Designing a small binder for a Streptomyces phosphotransferase family protein

A tryptophan on a target loop is the landmark of this site, which also takes in several helices rich in leucine and alanine. The target is an aminoglycoside phosphotransferase family protein from Streptomyces, and the binder has 67 residues and meets it with two helices.

Target sequence: MTNPTTPPSALLAWASRALGARPAVKDVSHPRENSRVWQLDLPGALRFYLKVSPKAVMYERETLALRSAAPALGAGGAPQLRASSAEHLALLMTAVPGRPLKQLTLAPAEEARAHRHAGALLARLHAAGDLSGPRRTEAEQALQAAADGADRHLGEAGGRLSAPEQKLVRDLAEQLQTLPPLPLAFIHGDAWDRNLMWSTVHQQAGWIDFERVISA

Starting binder: MSEEDKQNLLFMEAQFLKALLDKLFDFFGDKDYEKNREEFFKYIEKEREFAKRMIKYAEEALKEKSS

Co-folded model of the target and the binder:
């Protein structure tokens, strides 16, 4: 449905200055997401991604996460932020090695290794971060707000949900509400197999797509 | 397991529960809600299975470290 696009010329000029050269550009945007993403290639097999967020708050979350939390995952475990622009709502970041786990068929032992590496990276993310400043109140409320919102969202959906669908929402909310209190930490917020990269060559996992990171 | 290890597993559980709820709430706010409903809930069940595997393997790794 969506045609491939190129970045607006001002945005590409900004990215080219940050990279020090003009890259080859490929639109790699996900058709179900509102952000636009371009793969940028330079000589020597250097690859970057240019992402434009649909909203300022998502841009701010992702830049905070990439500056403050993602470095704890180490080289290859998360994108490194090369440059950002509040004017363009744009992030220029390094590529994470490998391919999305969702796209791979792995033998059971390798699949288990991939999941173990991915979980260890999430543990490092949860231990990282500076939770001072204006985001602290949002972080303190984020888990509780999700759990507490279930009845309101179900009411807004009305009778359009089946009983099993309503039960799923209530069960998830109840499970979250019954967890013991946790100290504040960064959580990825979208840690699924499409955002989990696995390099079969390096036997290494990495997480991408930090736009939903919150402190909780 | 240490208390830090137990806390880390609780963070993983909380992360996945919140992410699932957020996806559901975003879907209920609705772009193609009724058109894609059945496919979306199947997708959510696959995401729950992924979360269970992540927690299982993280727990195994933490037990191996402590033995």
């Amino acid at each position: 449905m969506t045609n491939p696009t190129t970045p607006p010329s001002a945005l590409l000029a900004w990215a080219s200055r940050a990279l020090g050269a003009r890259p080859a550009v490929k639109d790699v945007s996900h058709p179900r997401e509102n952000s636009r993403v371009w793969q940028l290639d330079l000589p020597g097999a250097l690859r970057f991604y240019l992402k434009v967020s649909p909203k300022a708050v998502m841009y701010e979350r992702e830049t905070l996460a990439l500056r403050s939390a993602a470095p704890a995952l180490g080289a290859g475990g998360a994108p490194q932020l090369r440059a950002s622009s509040a004017e363009h709502l744009a992030l220029l970041m390094t590529a994470v090695p490998g391919r999305p786990l969702k796209q791979l068929t792995l033998a059971p032992a390798e699949e288990a290794r991939a999941h173990r590496h991915a979980g260890a990276l999430l543990a490092r993310l949860h231990a990282a971060g500076d939770l001072s400043g204006p985001r602290r109140t949002e972080a303190e409320q984020a888990l509780q707000a999700a759990a507490d919102g279930a009845d309101r969202h179900l009411g807004e959906a009305g009778g359009r949900l089946s009983a099993p669908e309503q039960k799923l929402v209530r069960d998830l909310a109840e499970q979250l509400q019954t967890l013991p209190p946790l100290p504040l930490a960064f959580i990825h917020g979208d840690a699924w197999d499409r955002n989990l990269m696995w390099s079969t060559v390096h036997q290494q996992a990495g997480w991408i797509d930090f736009e939903r990171v919150i402190s909780a | 397991m240490s208390e830090e290890d137990k806390q880390n597993l609780l963070f993983m559980e909380a992360q996945f529960l919140k992410a699932l709820l957020d996806k559901l709430f975003d879907f209920f706010g609705d772009k193609d809600y009724e058109k894609n409903r059945e496919e979306f809930f199947k997708y959510i069940e696959k995401e729950r299975e992924f979360a269970k595997r992540m927690i299982k393997y993280a727990e195994e790794a933490l037990k191996e470290k402590s033995s």

All structures here are computed, as is every verdict on whether binding rises, falls or holds; nothing is measured. Each mutant is made from, and compared with, the best design so far, called the reference. Mutations always refer to the binder.

1. What is your best estimate: does E47V strengthen, weaken or preserve binding? Preserves it, by this estimate. Valine on the second helix still rests against that tryptophan, target W192, and removes a negative charge near target D193. Easing this repulsion brings no evident gain, so the starting design remains the reference.

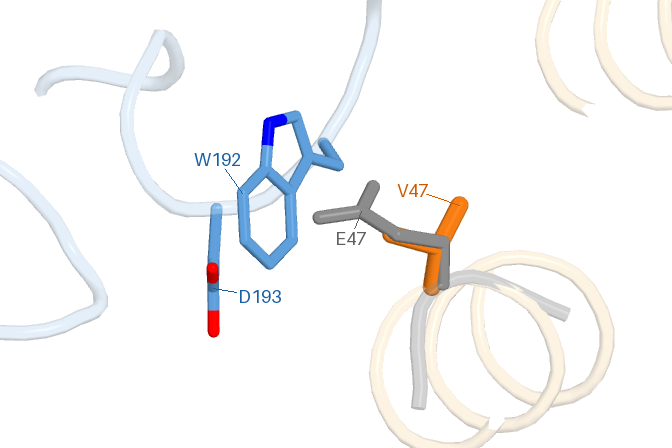
E47V beside target W192 and D193, with the old side chain gray, the new one orange and target residues blue. Each close-up shows one of several predicted models, with close polar atoms joined by dashes; the text goes by what most predictions agree on, which may be fewer bonds.

2. Does the Y33W mutant retain less affinity than the reference? No, it is predicted to retain about the same. The larger ring keeps target R160 and L161 and adds A157. Binder E34 gains a salt bridge to target R160 while binder R37 loses its hydrogen bond to that residue's backbone, perhaps an even trade.

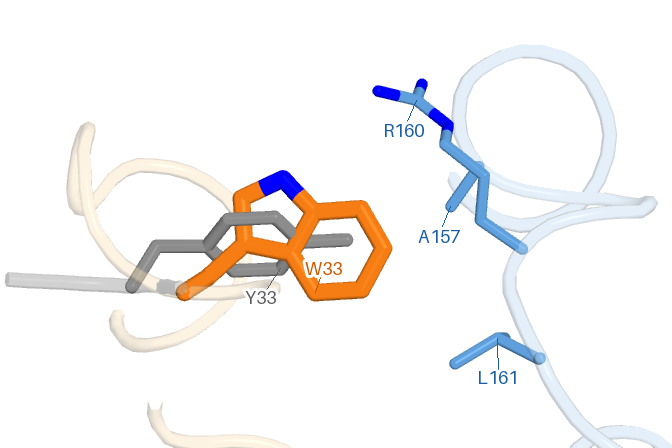
Y33W with target A157, R160 and L161.

3. How does E60P change affinity? It probably leaves it unchanged. The glutamate only grazes target R116, and proline makes no lasting contact. Proline can disrupt a helix, but no cost is apparent here.

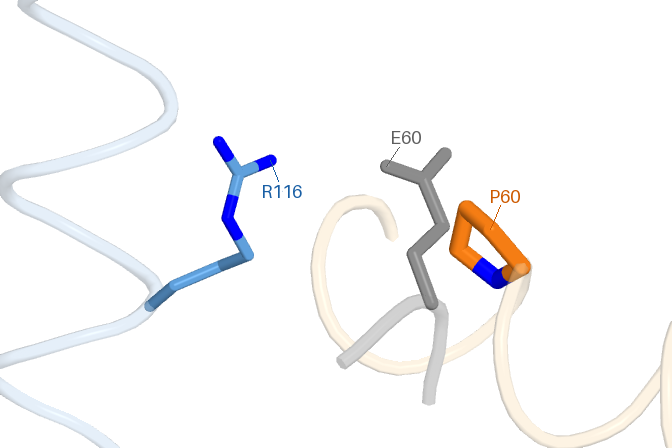
E60P near target R116.

4. Does A14R reduce binding? No, it is predicted to increase it. Alanine on the first helix touches only target L143. Arginine also reaches target L176, L179 and L182 and hydrogen-bonds to the backbone of P183 and A216. Its long stem probably suits the leucines while its polar tip finds carbonyl oxygens. This mutant becomes the reference.

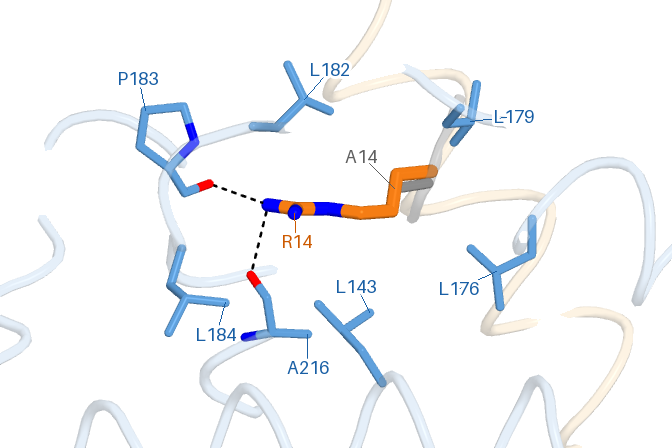
A14R among target L143, L176, L179, L182, P183 and A216.

5. Would you expect F16K+E47D+M54L to strengthen, weaken or preserve binding? The estimate is that it preserves it. Lysine gives up the phenylalanine's contact with target A191, and aspartate stays against target W192. Leucine keeps target H115 and A118 and adds W207. Small gains and losses may cancel.

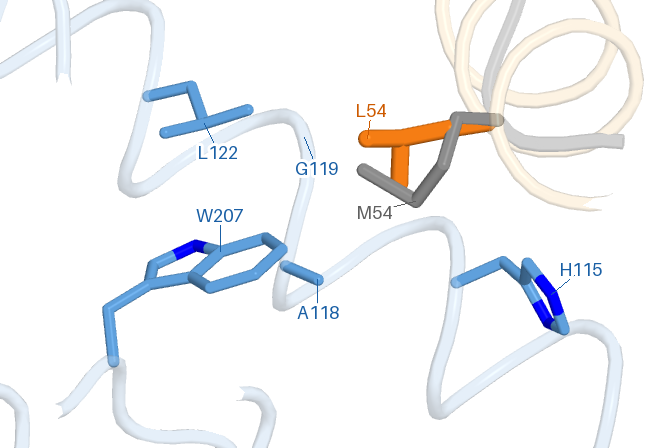
M54L with target H115, A118 and W207.

6. Does D26E+Y57F retain less affinity than the reference? Yes, the prediction is that it retains less. The longer acid at 26 loses the salt bridge to target R212, while phenylalanine keeps the tyrosine's contacts with target A112 and H115. Either the broken bridge or the missing hydroxyl could be responsible, and the mutant is dropped.

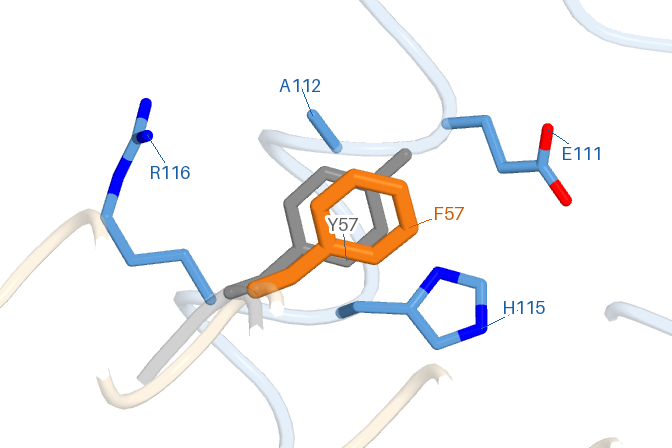
Y57F beside target A112 and H115.

7. What does L20F+F28Y do to affinity? It probably lowers it a great deal. Phenylalanine at 20 keeps target L172 and adds W192. Tyrosine at 28 keeps target L161 but loses V169 and a backbone hydrogen bond to R160. Both side chains grow, so crowding is plausible, though neither can be blamed alone.

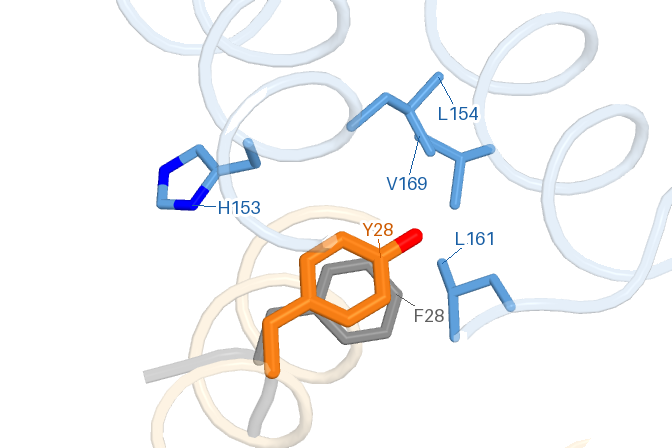
F28Y with target H153, L154, L161 and V169.

8. Does E34D reduce binding? No, predicted binding holds. Glutamate merely brushes target R160 and the shorter aspartate has no stable partner, so there seems little to lose.

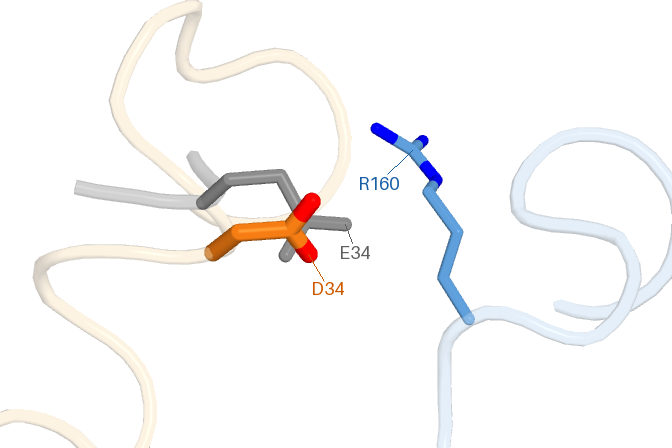
E34D near target R160.

9. By your best estimate, does F25Y+Y33L strengthen, weaken or preserve binding? Strengthens, by this estimate. The ring at 25 still lies against target A146, G149, A150 and H153, and now hydrogen-bonds to the backbone of A146 and A150. Leucine at 33 rests on target R160, giving up the tyrosine's hydrogen bonds to R160 and E165. The new hydroxyl is a plausible source of the gain, but it is not tested alone. Both mutations enter the reference.

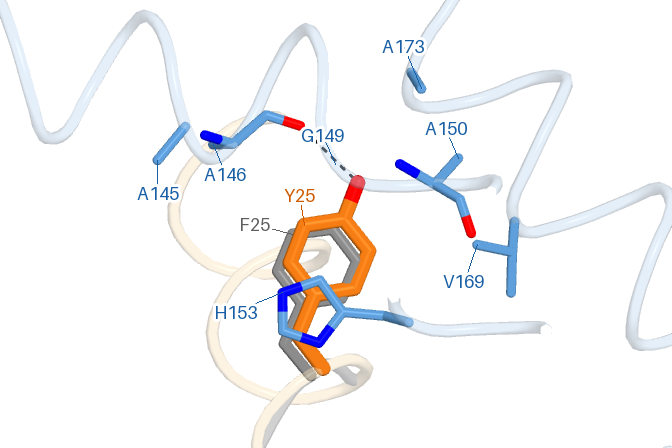
F25Y against target A146, G149, A150 and H153.

10. Is Q7E+A61L left with less affinity than the reference? No, its computed affinity is about the same. Position 7 loosens its contact with target P183, and position 61 loses its contact with target R116. Both lie toward the binder's ends and appear to contribute little.

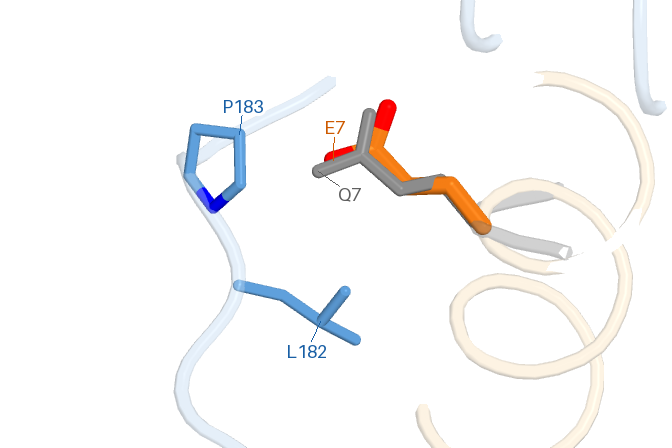
Q7E near target L182 and P183.

11. How does A61L alone change affinity? It probably leaves it as it is. Again leucine fails to keep the alanine's contact with target R116, which supports the view that this contact is dispensable.

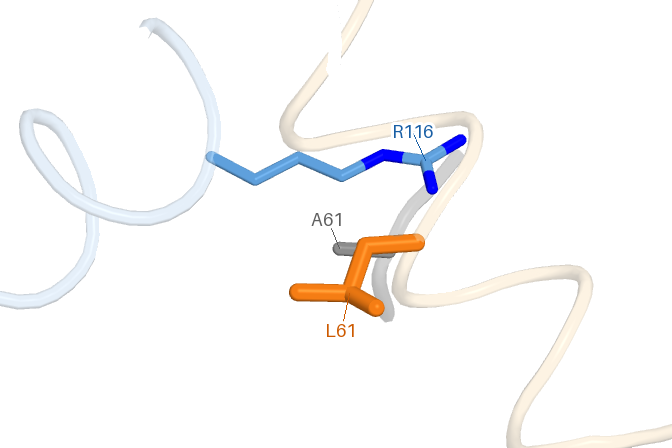
A61L near target R116.

12. Does R14G+L21Q reduce binding? Yes, the predicted drop is large. Glycine loses the arginine's backbone hydrogen bonds and scarcely reaches the target's leucines. Glutamine hydrogen-bonds to the backbone of target V169 but loses A146 and A173. The earlier gain from A14R suggests that removing arginine matters, and a polar amide in the nonpolar patch around 21 may add to the cost.

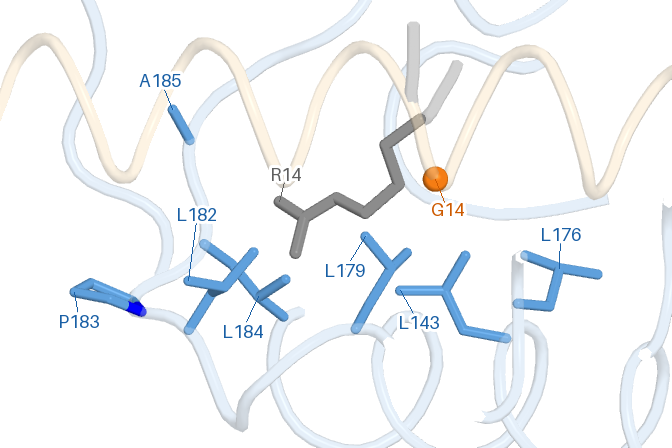
R14G with target L143, L176, L179, L182 and P183.

13. Would you estimate that E47D+E64D strengthens, weakens or preserves binding? Preserves it, according to the calculation. Aspartate at 47 stays on target W192 and gains a salt bridge to R194, but also sits near the like-charged D193, which may offset it. Position 64 keeps its salt bridge to target R116.

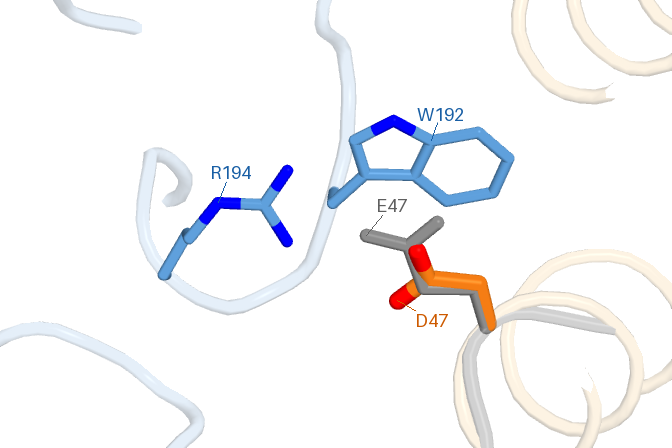
E47D beside target W192 and R194.

14. Does F11L+F28S+Y43E retain less affinity than the reference? No, it is predicted to hold more. Leucine at 11 keeps target H126 and L182 but lets go of P183 and A185. Serine at 28 trades broad nonpolar contact for a hydrogen bond to the backbone of target H153. Glutamate at 43 swaps a hydrogen bond to target R194 for a salt bridge to K102. The new polar links may outweigh the lost packing, though no mutation can be singled out. All three join the reference.

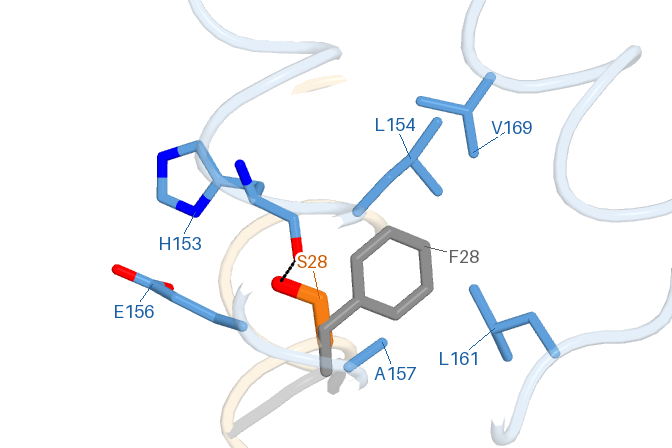
F28S with target H153, L154, A157, L161 and V169.

15. How does K23R+Y57F+A61V affect affinity? It probably lowers it. Arginine remains near the like-charged target R194, and the other two positions keep their partners, so their contacts do not explain the drop. Elsewhere, binder E64 loses its salt bridge to target R116. Y57F has now appeared in two setbacks, which casts suspicion on it without proving it the cause.

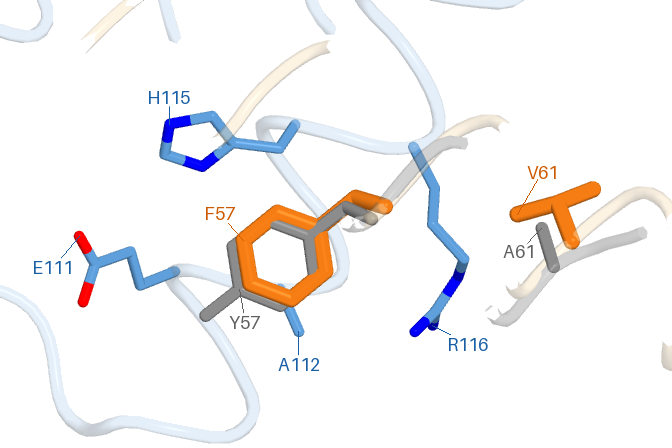
Y57F and A61V with target A112, H115 and R116.

16. Does R48V+F50Y reduce binding? Yes, and sharply, in the prediction. Valine no longer reaches target L168. Tyrosine keeps target W192 and D193 and adds H115, but loses L196 and W207. A hydroxyl may fit poorly among those nonpolar side chains, although the shortening at 48 could also be responsible.

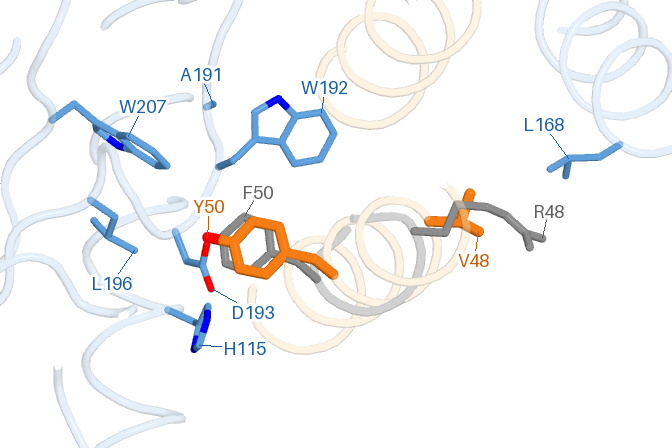
R48V and F50Y with target H115, L168, W192, D193, L196 and W207.

17. What is your estimate for L10F: stronger, weaker or preserved binding? Preserved, by this estimate. The ring keeps target P180 and L182 and adds L179, while binder R53 loses its salt bridge to target E111. The extra bulk brings no clear benefit, and the reference stays.

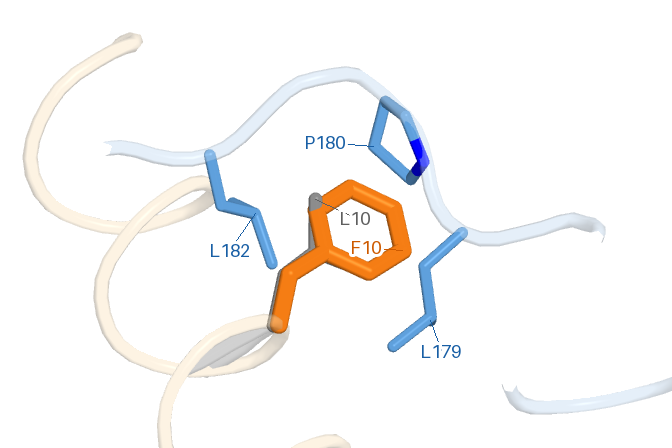
L10F against target L179, P180 and L182.

The best design overall is mutant 14, which carries F11L+A14R+F25Y+F28S+Y33L+Y43E. It is predicted to bind far better than the starting design, and its interface is modelled with confidence.

Final binder: MSEEDKQNLLLMERQFLKALLDKLYDFSGDKDLEKNREEFFKEIEKEREFAKRMIKYAEEALKEKSS

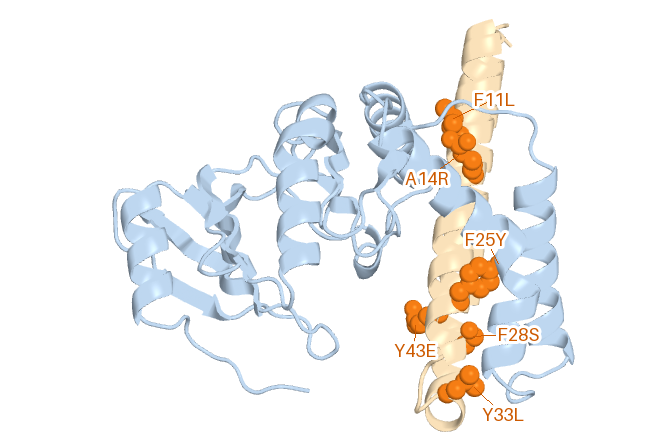
The final complex, with the target pale blue, the binder pale orange and side chains that differ from the start as orange spheres.

For this target, the predictions favor a nonpolar core supported by hydrogen bonds to the target's backbone. The clearest preference is arginine at binder position 14, spanning the leucines to reach target P183 and A216. Leucines at binder positions 17, 20, 21 and 24 cover the target helix from V169 to L176, and binder F50 sits against target W192, L196 and W207. With evidence only from combined mutations, the predictions also favor tyrosine at 25, serine at 28, leucine at 11 and 33, and glutamate at 43 facing target K102.

Binder positions 7, 10, 34, 47 and 60 appear tolerant, as does 61 to leucine. The combinations to avoid are those that enlarge both 20 and 28, strip 14 while making 21 polar, or shorten 48 while adding a hydroxyl at 50. Keeping D26 and Y57 in the binder is the cautious choice. Extra contacts alone do not reliably improve predicted binding, and each gain here comes with a polar group finding a new partner on the target.